Engineer: The target is a PRC-barrel domain containing protein from Methanosarcina sp., possibly just one domain of it: MSKEFARNLFNKQVMATDGTEIGTLSNIVVEIKGGSIIDMLVAPNPNFDTSKYRKANNFILIPFDSVSAIKDYIIIDKMKARA

The starting design is a 73-residue minibinder: EYITLFDFLDELAFEAMNKKGLSEEEEEDLYEKAAKLIWKAVEKNLIKKNKGNKKTFFKEVIKEMKKIIKELQ

Folding the sequences together gives this model.
């Protein structure tokens, strides 16, 4: 068994407050000294327009400050999430 | 300085393997426990954000991860 299976436990769906399905959480960027969560690395759904978002490789970067709720989905505010 | 969470977990697992060999089962157990702990801490960090304090999340995760690695020894 590999770390890929552990990552699947972390794979929550990301949705906007307006109901738009954005993608799947793949990783978190952390600032080491302060221990703060900075960004989420999100694998966008194929139909999601990523043109207004910061990108890293195949992921979009969504600031953690844009998260409004974590239930069955991670709910973000698009206006806070856009670059 | 920045790091992704899974890169950090890889560093901790590598450190543990160097001090004592982990089996594949022990490594999987470490990552499963770490994923659950991280998810709890993300939820807790959101609660702190809503109450205005999100600063210490990762330090708590690091502390709990070190305990998990120690218990595997």

How does it sit?

Analyst: The binder's opening strand and the start of its first helix make backbone hydrogen bonds with target Ile28, Val30 and Ile32. Its second helix lies across target Phe10, Phe64 and Ile70, and its third meets target Val30, Gly35 and Ile37. All structures and binding effects here come from computation, not experiment.

Engineer: With that design as the reference, what does Leu46Lys do?

Analyst: Binder Leu46, in the second helix, touches target Val67, Ala69 and Ile70. Predicted affinity is about the same. Lysine keeps only the Ile70 contact, so the others seem dispensable. The reference changes only when a variant is superior by the score.

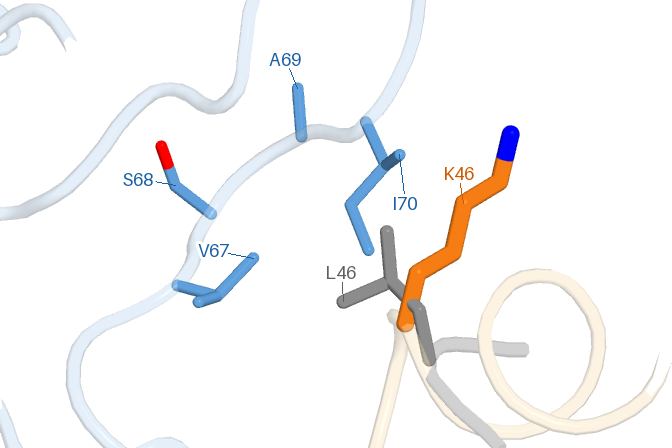
Leu46Lys, with the old side chain gray, the new one orange, and target Val67, Ala69 and Ile70 blue. The close-ups each come from a single predicted structure, whose polar contacts are dashed; a bond that most other predictions lack is treated as absent in the text.

Engineer: And Leu5Met, in the first helix?

Analyst: Binder Leu5 rests against target Phe10 and Ile28, and its backbone bonds to Asn27 and Ile28. The variant is level by the score. Methionine loses Phe10 but keeps the rest, plausibly because it is similarly hydrophobic.

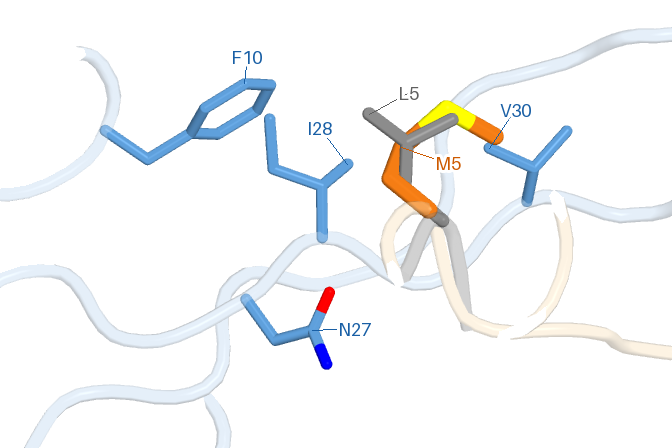
Leu5Met beside target Phe10, Asn27 and Ile28.

Engineer: What about Glu1Ile?

Analyst: The binder's first residue touches target Ile32 and shares a backbone hydrogen bond with it. Predicted affinity holds steady. Isoleucine keeps that bond and adds one from its backbone to target Glu31, suggesting that the main chain matters most here.

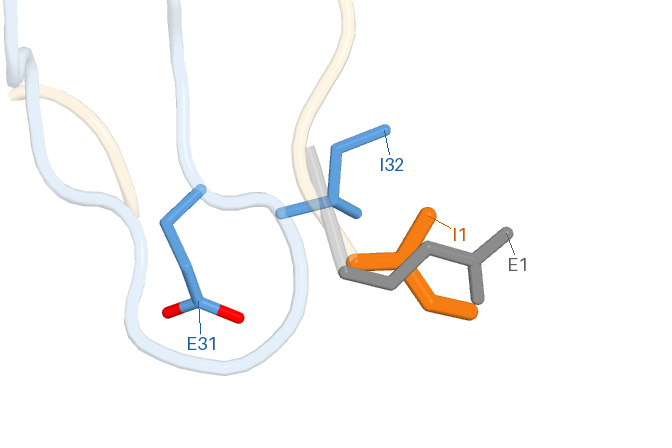
Glu1Ile with target Glu31 and Ile32.

Engineer: How do Trp39Tyr and Lys54Glu fare together?

Analyst: Binder Trp39, in the second helix, contacts target Phe10, Lys12 and Ile70, while loop residue Lys54 forms a salt bridge with target Asp65. The pair leaves predicted binding essentially unchanged. Tyrosine retains only Lys12, glutamate meets target Ser36, and binder Glu27 pairs with target Lys3. Gains may offset losses, but the edits cannot be separated here.

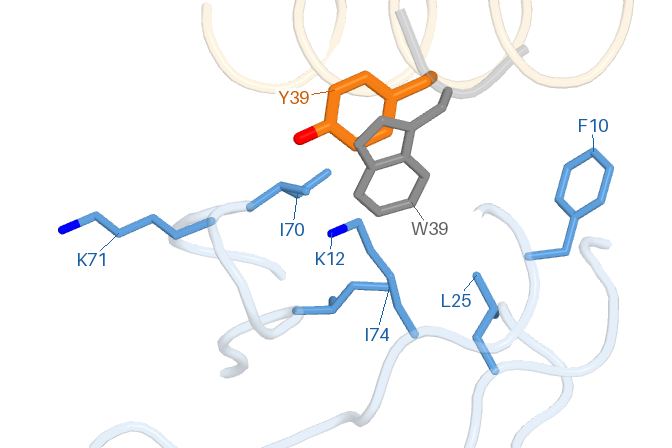
Trp39Tyr among target Phe10, Lys12, Leu25 and Ile70.

Engineer: What happens with Tyr2Met?

Analyst: Tyr2, on the binder's strand, lies over target Val29, Glu31 and Ile38. Predicted affinity hardly moves. Methionine reaches the same residues, so the aromatic ring appears optional.

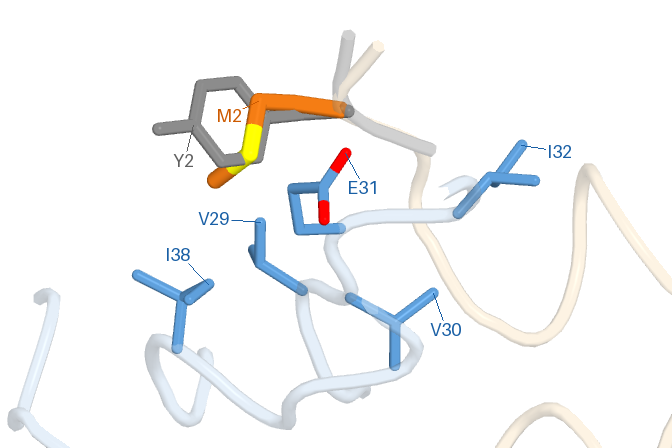
Tyr2Met with target Val29, Glu31 and Ile38.

Engineer: And Lys54Glu alone?

Analyst: This replaces the binder lysine paired with target Asp65. By the score, the variant ties with the reference. Glutamate now sits near a like charge, so that salt bridge probably contributes little, as is common where water screens charges.

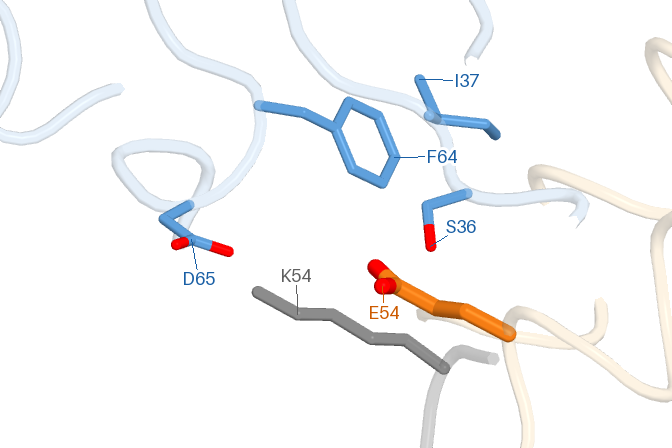
Lys54Glu near target Ser36, Phe64 and Asp65.

Engineer: What does Glu32Asp do?

Analyst: Binder Glu32, in the second helix, has no consistent target contact. The edit is predicted to leave binding much as it is. Aspartate touches target Phe5, but shortening the side chain while keeping its charge seems to matter little.

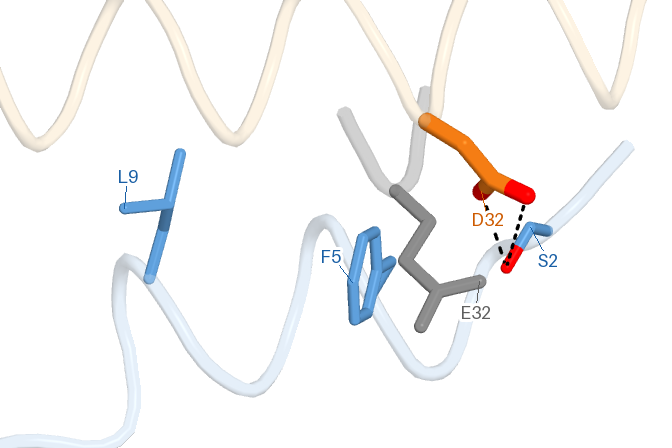
Glu32Asp with target Ser2, Phe5 and Leu9.

Engineer: And Asn45Leu, further along that helix?

Analyst: Binder Asn45 sits against target Ile37 and Phe64. Predicted affinity stays similar. Leucine only grazes both, which may be why its greater hydrophobicity brings no benefit.

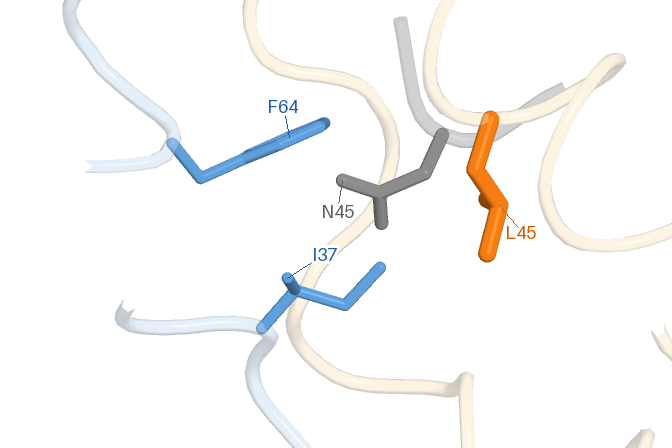
Asn45Leu beside target Ile37 and Phe64.

Engineer: What about Phe58Leu?

Analyst: Phe58, in the binder's third helix, contacts target Val30 and Gly35. Predicted affinity increases greatly, and this variant becomes the reference. Leucine keeps both contacts and gains a backbone hydrogen bond with Gly35. Elsewhere, binder Ile3 settles against target Val30, and binder Phe6 trades target Arg7 for Leu25 and Ser26. The smaller side chain probably lets the binder seat closer.

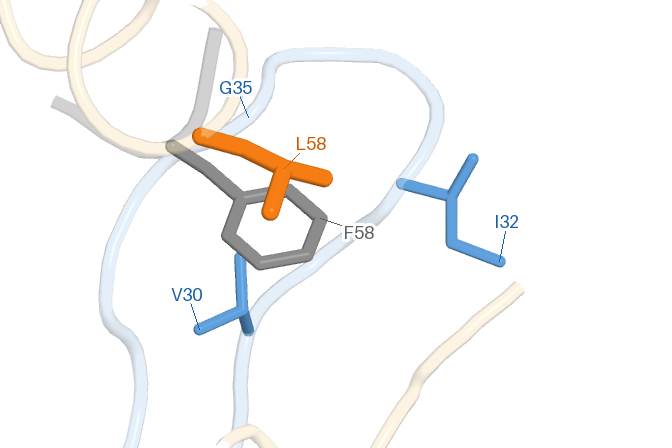
Phe58Leu with target Val30, Ile32 and Gly35.

Engineer: On that reference, what does Glu43Asp do?

Analyst: Binder Glu43, in the second helix, touches target Ile70. The variant is comparable by the score. The shorter aspartate has no lasting contact, which suggests that this one is peripheral.

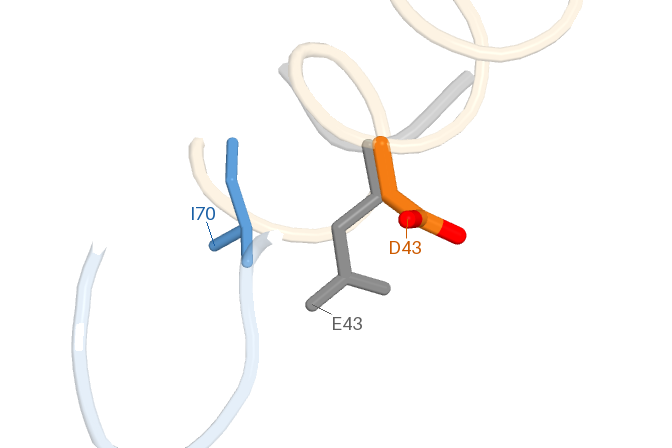
Glu43Asp near target Ile70.

Engineer: And Leu58Met?

Analyst: Binder Leu58 has its contacts with target Val30 and Gly35, including the backbone bond. The edit is predicted to diminish binding sharply. Methionine touches both residues but loses that bond, and the contacts recently gained by binder Ile3 and Phe6 disappear. Like phenylalanine, it reaches farther than leucine and may hold the backbones apart.

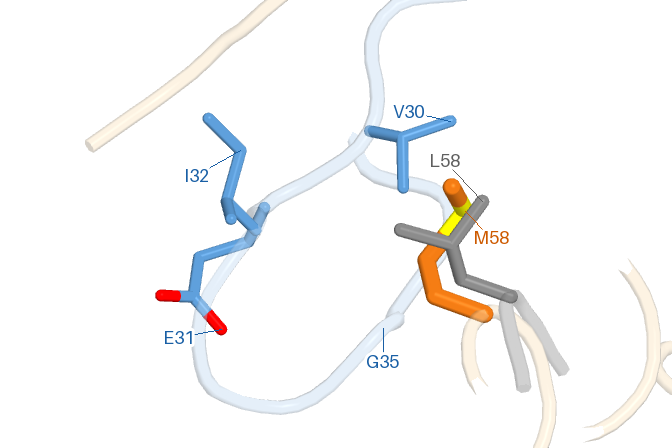
Leu58Met with target Val30, Ile32 and Gly35.

Engineer: How does Leu5Gln fare?

Analyst: Binder Leu5 now lies against target Ile28, with its backbone bonded to Asn27 and Ile28. The variant is far inferior by the score. Its placement is too uncertain to describe contacts. Since methionine is tolerated in the starting design, a likely cause is the cost of burying a polar amide against a hydrophobic surface.

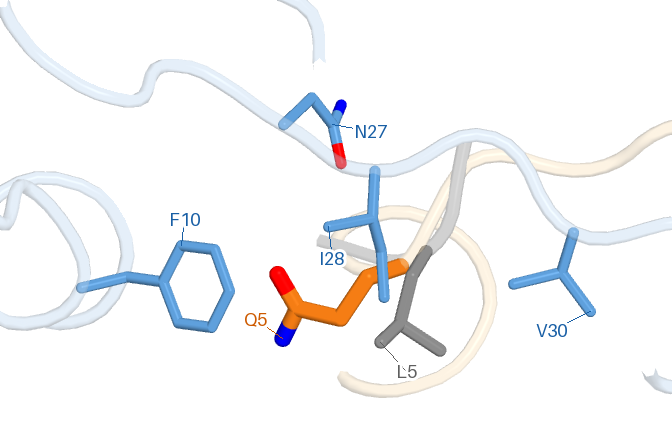
Leu5Gln with target Phe10, Asn27, Ile28 and Val30.

Engineer: What about Asn45Arg with Thr56Asn?

Analyst: Binder Asn45 now touches target Ile37, while Thr56, in a binder loop, just brushes target Gly34. Together the edits are predicted to boost binding, and both enter the reference. Arginine spans target Ile37 and Phe64, and asparagine meets target Gly35. Arginine's long aliphatic stem or a closer loop fit could be responsible; neither edit can be credited alone.

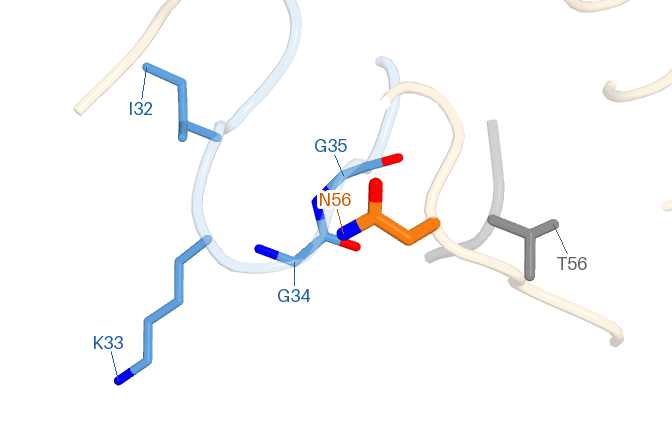
Thr56Asn beside target Lys33, Gly34 and Gly35.

Engineer: What does Ile38Tyr do?

Analyst: The binder's Ile38, in the second helix, leans on target Phe10. Predicted affinity decreases steeply. Tyrosine finds no stable target contact, and binder Leu9 also loses target Phe10. The bulky ring probably fits poorly and disturbs its neighbours.

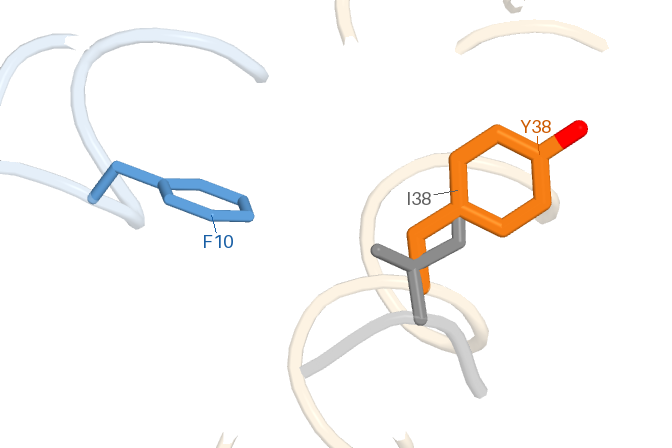
Ile38Tyr with target Phe10.

Engineer: And Glu32Lys?

Analyst: In the current reference, binder Glu32 touches target Phe5. The variant is superior by the score and becomes the reference. Lysine only skims target Phe5 and Leu9, so its own contacts do not explain the gain. Elsewhere, binder Tyr2, Ile3 and Phe6 regain contacts with target Ile38, Val30 and Leu25, respectively, while some others are lost. Given that aspartate makes no difference earlier, the charge reversal may be what counts.

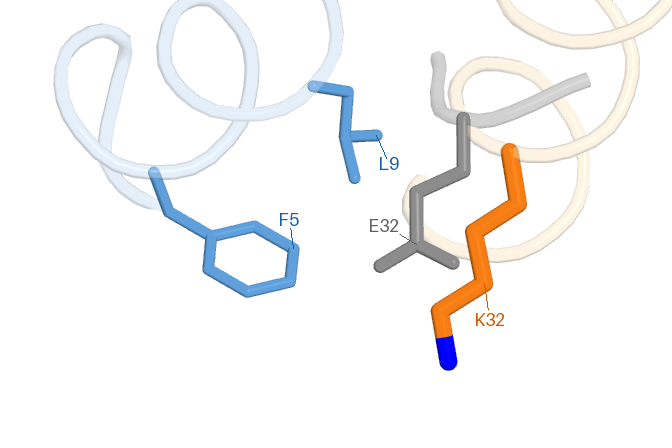
Glu32Lys near target Phe5 and Leu9, with the old binder overlaid on the new pose.

Engineer: What happens with Ile38Leu?

Analyst: Binder Ile38 still rests on target Phe10. Predicted affinity decreases. Leucine keeps that contact, but binder Ile3 loses its packing against target Val30, and binder Arg45 loses target Phe64. Moving the side chain's branch point may shift how the helix sits; as with tyrosine, shape seems to matter.

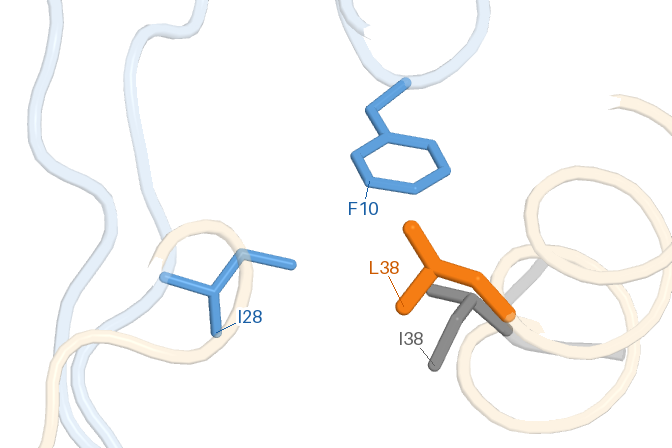
Ile38Leu with target Phe10 and Ile28.

Engineer: And Phe57Trp?

Analyst: Binder Phe57, in the third helix, covers target Val30 and Ile37 and bonds backbone to backbone with Gly35. The edit is predicted to diminish binding greatly. Tryptophan keeps the hydrophobic contacts, but its side chain now makes the bond to Gly35. Binder Val42 loses target Ile37, and binder Arg45 loses target Phe64, so the larger ring may wedge the surfaces apart.

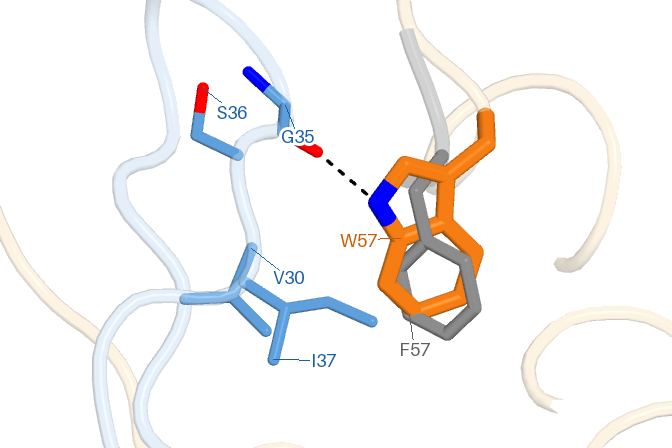
Phe57Trp among target Val30, Gly35 and Ile37.

Engineer: Which design is best overall?

Analyst: The one carrying Glu32Lys, Asn45Arg, Thr56Asn and Phe58Leu. It is far superior to the start by the score, and its interface is confidently predicted. Its sequence is: EYITLFDFLDELAFEAMNKKGLSEEEEEDLYKKAAKLIWKAVEKRLIKKNKGNKKNFLKEVIKEMKKIIKELQ

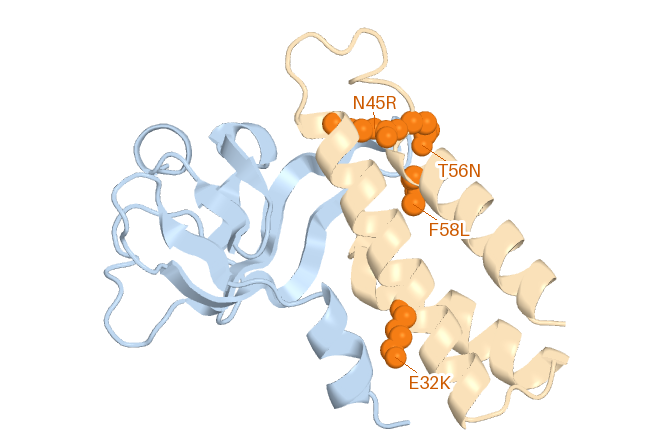
The final complex, with the target pale blue, the binder pale orange and side chains that differ from the start as orange spheres.

Engineer: So what does this target want from a binder?

Analyst: The predictions favor backbone pairing along target Ile28, Val30 and Ile32, flanked by closely fitted hydrophobic side chains. Binder positions 1, 3 and 5 supply that pairing, and position 5 suits leucine or methionine. Near target Val30 and Gly35, they favor binder Phe57 and Leu58, whose size appears to let both backbones bond to the glycine. Target Phe10 is surrounded by binder Phe6, Leu9, Ala35, Ile38 and Trp39, with isoleucine preferred among the residues tried at 38.

At the edges, they favor lysine at binder position 32, and Arg45 with Asn56 as a pair. Binder Asp7 and Asp10 form salt bridges with target Arg7 in the final model, though no variant tests them. The edits tried at binder positions 1, 2, 39, 43, 46 and 54 make little predicted difference.

What the predictions disfavor in the binder is polar glutamine at 5, a larger ring at 57, a longer side chain at 58, and extra bulk or different branching at 38. At the last three, hydrophobicity alone seems insufficient: the side chain must also have the shape to fit.